How does a binder grip the loose end of a protein chain, where oily side chains, charged groups and exposed backbone lie side by side? That is the problem posed by this target, a nuclear transport factor 2 family protein, at a site made mainly of its C-terminal tail and neighbouring loops. The binder is a nanobody, numbered sequentially along its chain. All structures and effects on binding are computed, not measured, and reflect how a structure prediction model judges the interface.

The target sequence is: MGLETLQVHHRHPDSRWSTERSERARVAPVPTLPDGLSDHPARAASIASMTAVEAGNREEWLALFADDAVVQDPIGVSPLDPTGFGHRGKDAIASFYDSVIAPNVVRFAVRESWEAGVEVANVGRITTTMPDGTVVHTDGVFTYRLDDEGKVAALRAYWSIDRLTFG

The starting nanobody is: QVKLQESGGGLVQPGESLTLSCAVSVRNFSRMLLGWYRQAPGKQREMVASINISDITNYLDSVKGRFTVSRDNTKNTVKLQMNSLKPEDTAIYYCNAKQFKGTDLESYWGQGTQVTVSS

The two are predicted to dock like this:
């Protein structure tokens, strides 16, 4: 869908941003992204996903996913996915959000973003601050694949517990 | 069940060195995420150095180049080598270990060891 209202292009934020935010020097919760990214539906979905997570918008985040979507974060057997088969369907994805994402403050920094077909791969860092003040860094590749309706069918994250760092 | 005991603190002059050691009583030490934190009077506790399962380290900016964290999986110890000590490094130093319990990352703390760098 082309947005001729200029809402999610690389241009400056559109006029829908309130003057109150500008006057208080607040910046909308937006992940850190490299300059010059082209429009692409999967990239837009990935940005919406990261934005919803940074803002704590559970229902906005869940609404991005197809009913039969899968989240593998990380891919494979881990404490976050003991079977390694992924969080499949909206109930499992919601449980993952509530146990792993919602308790924490999460920030995304994407240094590269590459699109192909109906997919995007974002290379970057997730920084997670836990309630006790622990800061965890997750470096990896985070991929999103869309279905024919433009919903996220798969979110797959390439990282491992062994590579987590603290900072 | 996880017990941590720090040692090696003391009183030193500026520019001197100390080595802190932490003995960690746990079955799966090699799977623990380890670190050193410090707290000066009236200040918040801050992370000084960390070392993960793969020996990747991270440091507070003000100690980079002076402090080195290491782990010994055969002795179940984590150490902090502190060189070129400054009065600003005066604090109680705490050993920390983390492990997953389900989806939660649980922290365990030692009692702390005092480091005092005289001015």
């Amino acid at each position: 869908m082309g947005l001729e209202t200029l809402q999610v292009h690389h241009r400056h934020p559109d006029s829908r941003w309130s003057t109150e935010r500008s006057e208080r020097a607040r910046v909308a919760p937006v992940p850190t992204l490299p300059d010059g990214l082209s429009d692409h539906p999967a990239r837009a979905a990935s940005i919406a996903s990261m934005t919803a997570v940074e803002a704590g918008n559970r229902e906005e985040w869940l609404a991005l996913f197809a009913d039969d979507a899968v989240v593998q974060d990380p891919i494979g057997v881990s404490p976050l996915d003991p079977t390694g088969f992924g969080h499949r369907g909206k109930d499992a994805i919601a449980s993952f959000y509530d146990s792993v994402i919602a308790p924490n403050v999460v920030r995304f920094a994407v240094r590269e973003s590459w699109e192909a077909g109906v997919e995007v791969a974002n290379v970057g860092r997730i920084t997670t601050t836990m309630p006790d003040g622990t800061v965890v860094h997750t470096d990896g590749v985070f991929t999103y694949r869309l279905d024919d309706e433009g919903k996220v069918a798969a979110l797959r994250a390439y990282w491992s517990i062994d590579r987590l760092t603290f900072g | 069940q996880v017990k941590l005991q720090e040692s090696g603190g003391g009183l030193v002059q500026p520019g001197e060195s100390l080595t802190l050691s932490c003995a960690v009583s746990v079955r799966n030490f090699s799977r623990m995420l380890l670190g050193w934190y410090r707290q000066a009077p009236g200040k918040q506790r801050e992370m000084v150095a960390s070392i993960n399962i793969s020996d990747i380290t991270n440091y507070l900016d003000s100690v980079k180049g002076r402090f080195t964290v290491s782990r010994d999986n055969t002795k179940n110890t984590v150490k902090l080598q502190m060189n070129s000590l400054k009065p600003e490094d005066t604090a109680i130093y705490y050993c920390n270990a983390k492990q997953f319990k389900g989806t939660d990352l649980e922290s365990y703390w030692g009692q702390g060891t005092q480091v005092t760098v005289s001015s």

Each variant is built on the template, the best design so far, and compared with it. Changes are always in the binder.

What happens with valine in place of Ser50 and arginine in place of Asn58? Predicted affinity is far lower. In the template, both CDR2 residues hydrogen-bond to the backbone of target Phe166. Valine's side chain cannot do that, and arginine may be too long, but the variant cannot be placed reliably enough to check.

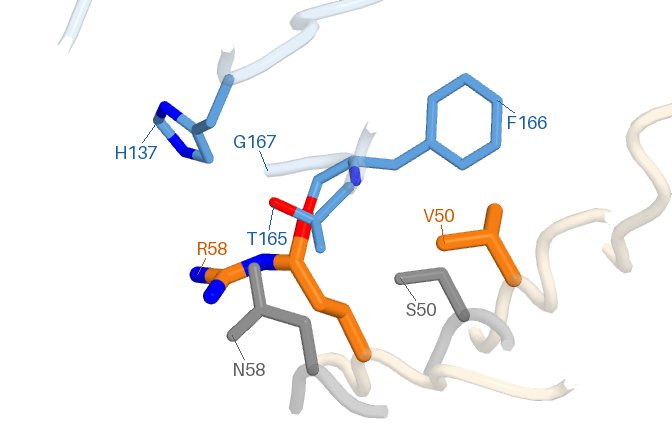
Valine at 50 and arginine at 58 are shown near target Thr165 and Phe166, with old side chains gray, new ones orange and target residues blue. Each close-up shows one of several predicted models, with close polar atoms joined by dashes; the text follows the consensus of the predictions, so the two can differ.

How about aspartate in place of Ser50, with glycine in place of both Ser54 and Leu105? The predicted loss is large, and no clear binding mode emerges. Leu105 in CDR3 normally rests against target Met130 and Phe166, so glycine may leave a hollow, while aspartate brings a charge close to the target backbone.

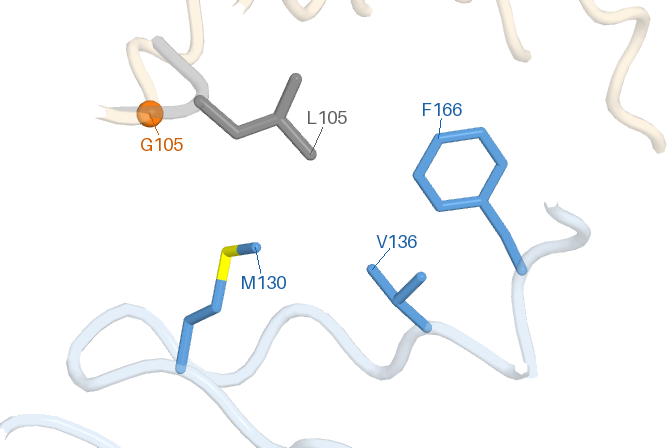
Glycine in place of Leu105 appears with target Met130, Val136 and Phe166.

What follows from tyrosine in place of both Arg31 and Phe100, plus threonine in place of Gly102? Predicted affinity falls sharply. The variant gives up the salt bridge from CDR1's Arg31 to target Asp162, and adds a hydroxyl where CDR3's Phe100 meets nonpolar target Pro79, Ile161 and Leu164. Either could hurt, though the new geometry is uncertain.

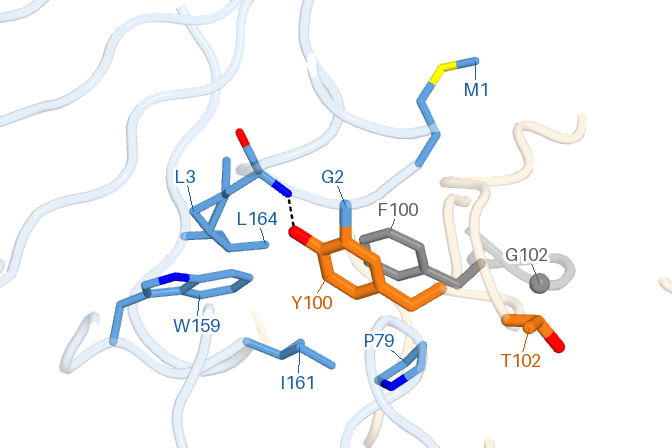
Tyrosine at 100 and threonine at 102 appear with target Pro79, Trp159, Ile161 and Leu164.

What if phenylalanine goes in place of Ile56 and leucine in place of Phe100? The result is a large predicted loss, without a dependable structure. A ring may crowd the spot where Ile56 touches target Thr165, while leucine may cover Phe100's patch less fully.

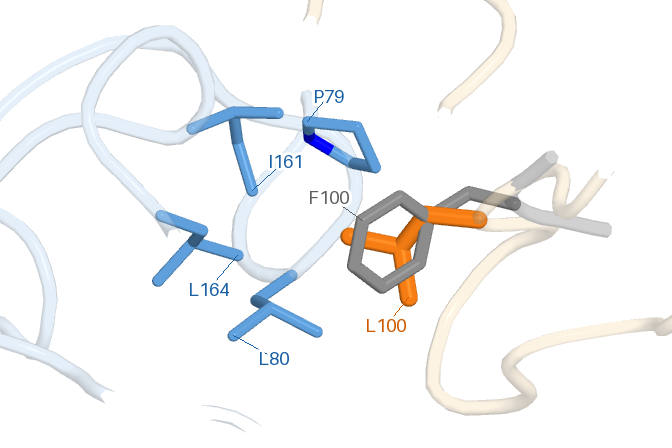
Leucine in place of Phe100 is shown with target Pro79, Leu80, Ile161 and Leu164.

How does the binder fare with threonine in place of Ser50 and aspartate in place of Asn52? Its predicted affinity is much lower. The template's Asn52 hydrogen-bonds to the backbone of target Asp162 and Leu164. Aspartate keeps the shape but cannot donate to a carbonyl, a plausible cause that the unsettled model cannot confirm.

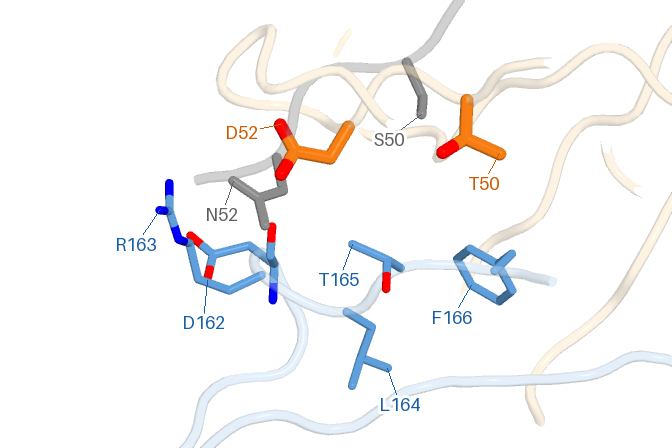
Threonine at 50 and aspartate at 52 are drawn with target Asp162 through Phe166.

And threonine in place of Ser54, with phenylalanine in place of Gly102? Predicted affinity is lower. Thr54 retains the bond to target Asp162's backbone, and Phe102 only grazes target Pro79, as glycine does. The extra bulk seems to buy little, while binder Asn58 stops packing against target Phe166.

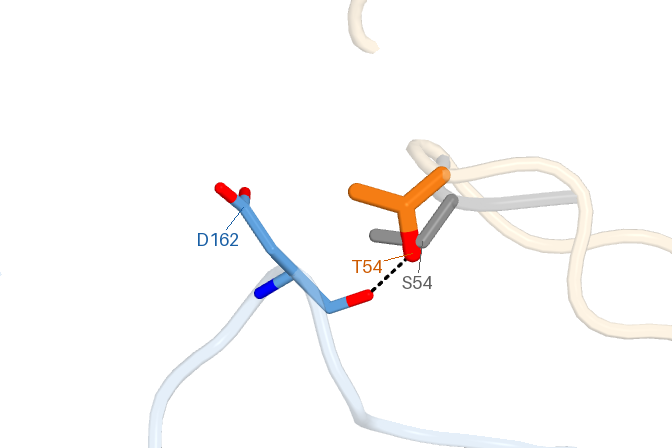
Threonine in place of Ser54 appears beside target Asp162.

What comes of arginine in place of both Asn52 and Leu105, with lysine in place of Gly102? A large predicted loss follows, and the binder finds no convincing position. Long, charged side chains probably suit neither Asn52's close fit to the target backbone nor Leu105's greasy surroundings.

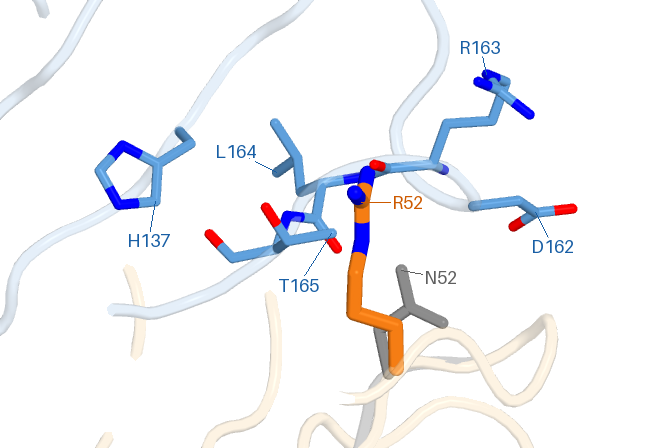
Arginine at 52 is shown with target Asp162 through Thr165, the variant laid onto the template's pose.

What about arginine in place of both Asn52 and Lys98? Predicted affinity is far lower, and the binder shifts. Arg52 keeps a backbone bond to target Asp162, but loses Leu164 and approaches target Arg163, where like charges probably repel. In CDR3, Arg98 holds target Phe166 but lets go of Thr134.

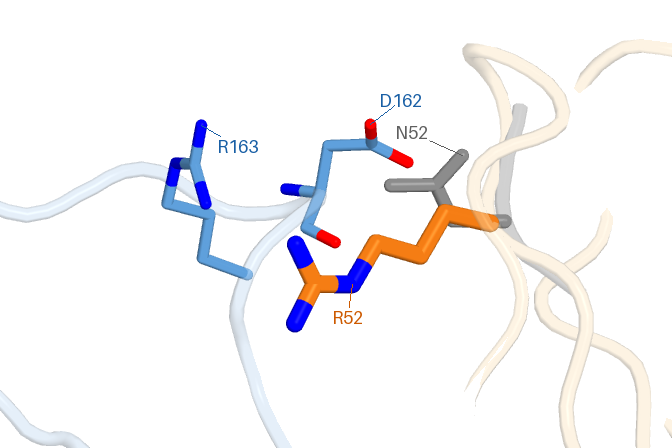
Arginine at 52 appears with target Asp162 and Arg163, the old binder laid onto the new pose.

How do histidine in place of both Asn52 and Lys98 and leucine in place of Ile56 work out? They give a large predicted loss. His98 preserves lysine's contacts, but His52 lacks the bond to target Asp162, and Leu56 meets target Arg163 instead of Thr165. Binder Ser50 also loses its backbone bond, suggesting that CDR2 fits the tail less well.

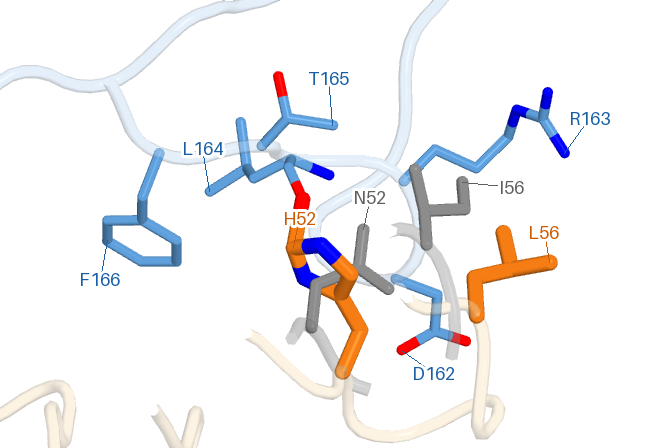
Histidine at 52 and leucine at 56 are shown with target Asp162 through Phe166.

What is the effect of leucine in place of Arg31, phenylalanine in place of Leu33 and valine in place of Phe100? Predicted affinity is about the same, and the template stays. The salt bridge to target Asp162 disappears, and Val100 reaches only target Pro79. However, Phe33 in CDR1 takes over target Ile161 and Leu164 while keeping Phe166, so one ring may compensate for the other.

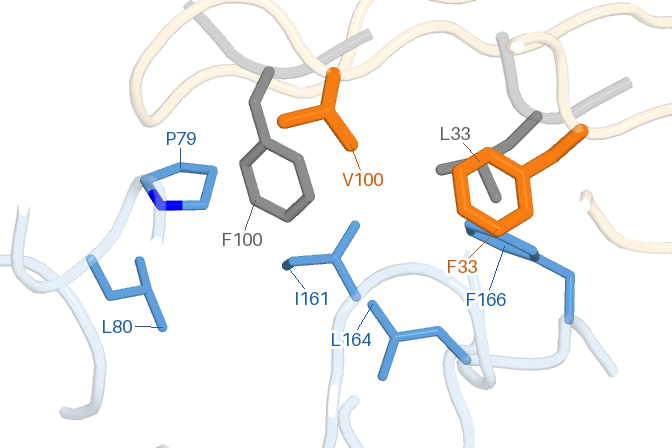
Phenylalanine at 33 and valine at 100 appear with target Pro79, Ile161, Leu164 and Phe166.

What happens with alanine in place of Ser54 and threonine in place of Asn58? Predicted affinity is higher, and this variant becomes the template. Ala54 rests against target Asp162 and bonds to it backbone to backbone, which requires no hydroxyl. Thr58 keeps the bond to target Phe166's backbone and leans on Thr165. These compact side chains may fit well enough to outweigh the loss of binder Ser50's hydrogen bond.

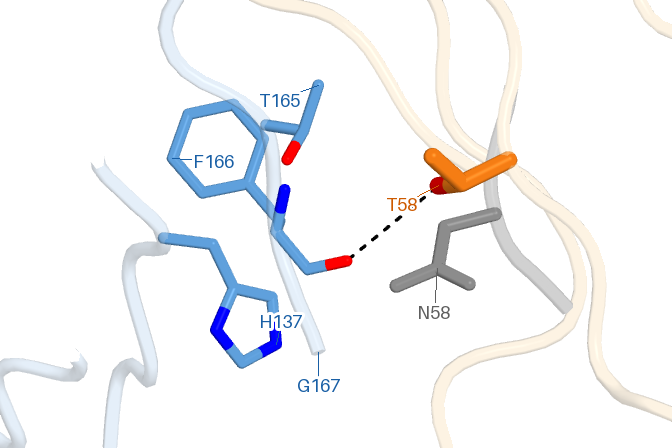
Threonine in place of Asn58 is drawn with target His137, Thr165, Phe166 and Gly167.

How about glycine in place of Arg31 and arginine in place of Ile53? The pair brings a predicted loss. The salt bridge to target Asp162 passes from position 31 to Arg53 in CDR2, while Ala54 stops packing there. Merely moving the bridge may gain little, and glycine may loosen CDR1.

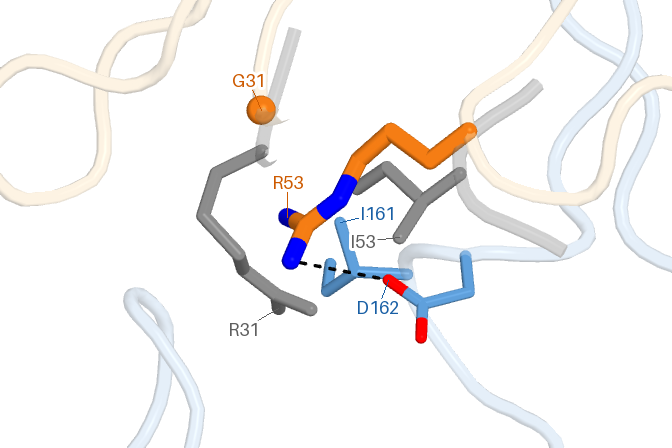
Glycine at 31 and arginine at 53 appear with target Ile161 and Asp162.

What if isoleucine goes in place of Phe100 and phenylalanine in place of Leu105? Predicted affinity drops steeply. Phe105 adds target Val136 to leucine's contacts, but Ile100 no longer reaches target Leu164. With no ring at binder position 33 to fill in, that gap may matter.

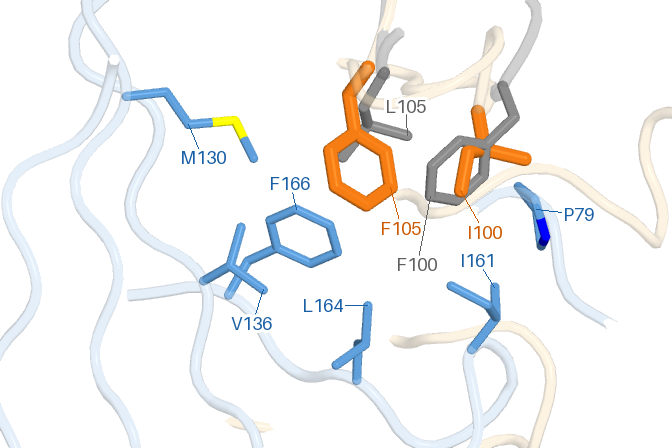
Isoleucine at 100 and phenylalanine at 105 appear with target Val136, Leu164 and Phe166, the old binder laid onto the new pose.

And asparagine in place of Ala54, arginine in place of Lys98 and isoleucine in place of Phe100? The predicted loss is large, and the model is too uncertain to explain it. Arg98 and Ile100 each shed a contact in earlier variants and may do so here.

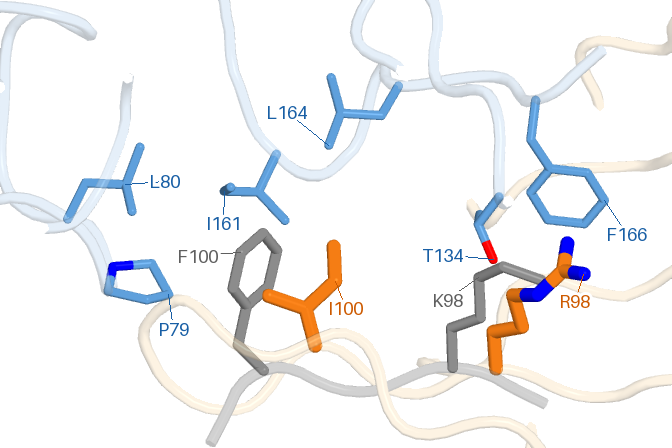
Arginine at 98 and isoleucine at 100 are shown with target Pro79, Thr134, Leu164 and Phe166.

What comes of asparagine in place of Ile53, with methionine in place of both Phe100 and Leu105? Predicted affinity is much lower. Asn53 hydrogen-bonds to target Asp162, but Arg31's salt bridge disappears. Met100 trades target Leu164 for Leu80, and Met105 loses target Phe166, so these flexible chains seem to hold the tail poorly.

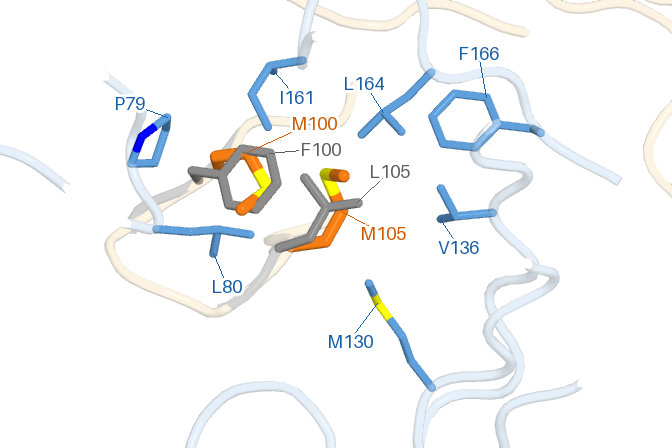
Methionines at 100 and 105 appear with target Leu80, Met130, Leu164 and Phe166.

How does the binder fare with phenylalanine in place of Ile56, asparagine in place of Lys98 and isoleucine in place of Phe100? It suffers a large predicted loss, with no trustworthy arrangement. Asparagine is probably too short to span target Thr134 and Phe166 as lysine does. The other changes could also disturb packing, including Ile56's contact with target Arg163 in this template.

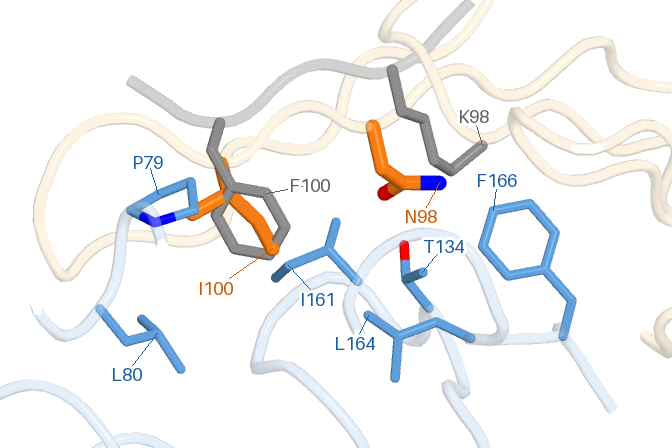
Asparagine at 98 and isoleucine at 100 are drawn with target Thr134, Ile161, Leu164 and Phe166.

What follows from arginine in place of Ile53 and glutamate in place of Ile56? There is a predicted gain, and both changes enter the template. Where the isoleucines simply touch charged residues, Arg53 forms a salt bridge with target Asp162 and Glu56 forms one with target Arg163. Matching both charges apparently outweighs losing Arg31's bridge and Asn52's bond to Asp162. Since Arg53 also features in an earlier predicted loss, its value probably depends on its neighbours.

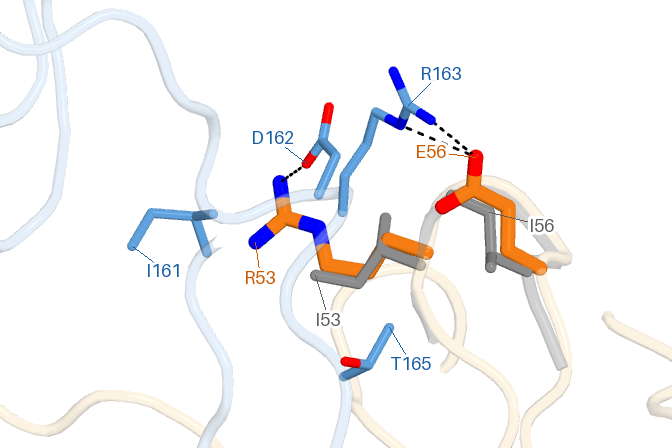
Arginine at 53 and glutamate at 56 appear with target Ile161, Asp162, Arg163 and Thr165.

What about tyrosine in place of Leu33, glutamate in place of Lys101 and proline in place of Thr103? Predicted affinity is higher, and the changes are kept. Tyr33 maintains contact with target Phe166, adds Leu164 and hydrogen-bonds to the backbone of Ile161. Position 101 makes no lasting contact either way, and Pro103 gives up threonine's packing against target Leu80 and Val100. Tyrosine offers the most visible explanation, but no variant isolates it.

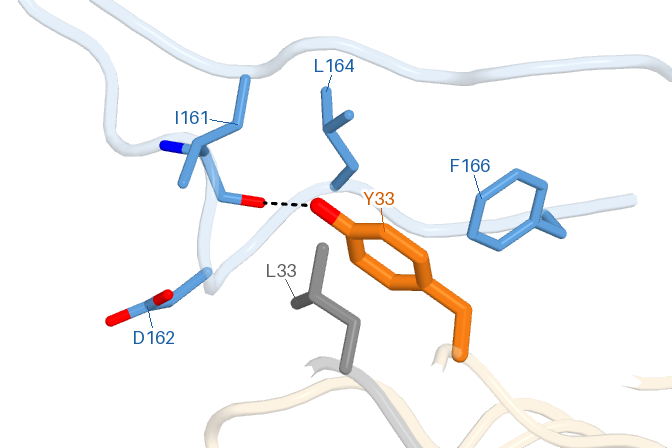
Tyrosine in place of Leu33 is shown with target Ile161, Asp162, Leu164 and Phe166.

This variant is the best overall, with a confidently modelled interface and far higher predicted affinity than the start. It carries Tyr33, Arg53, Ala54, Glu56, Thr58, Glu101 and Pro103.

Its sequence is: QVKLQESGGGLVQPGESLTLSCAVSVRNFSRMYLGWYRQAPGKQREMVASINRADETTYLDSVKGRFTVSRDNTKNTVKLQMNSLKPEDTAIYYCNAKQFEGPDLESYWGQGTQVTVSS

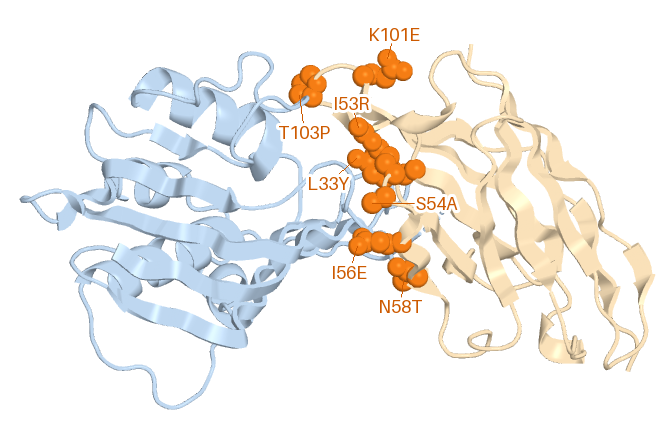
The whole final complex shows the target in pale blue and the binder in pale orange, with side chains that differ from the start as orange spheres.

The predictions favor a binder that covers the target's nonpolar side chains with Phe100, Leu105 and the long stem of Lys98, alongside an aromatic ring at 33 that can also bond to backbone. In CDR2 they favor asparagine at 52 for backbone hydrogen bonds, compact residues at 54 and 58, and a positive 53 with a negative 56 facing target Asp162 and Arg163. They disfavor charge or bulk at 52, replacing Ser50, Lys98 or Leu105, and removing the ring at 100 without another to cover target Leu164. Because every variant combines changes, these preferences describe combinations more securely than single residues.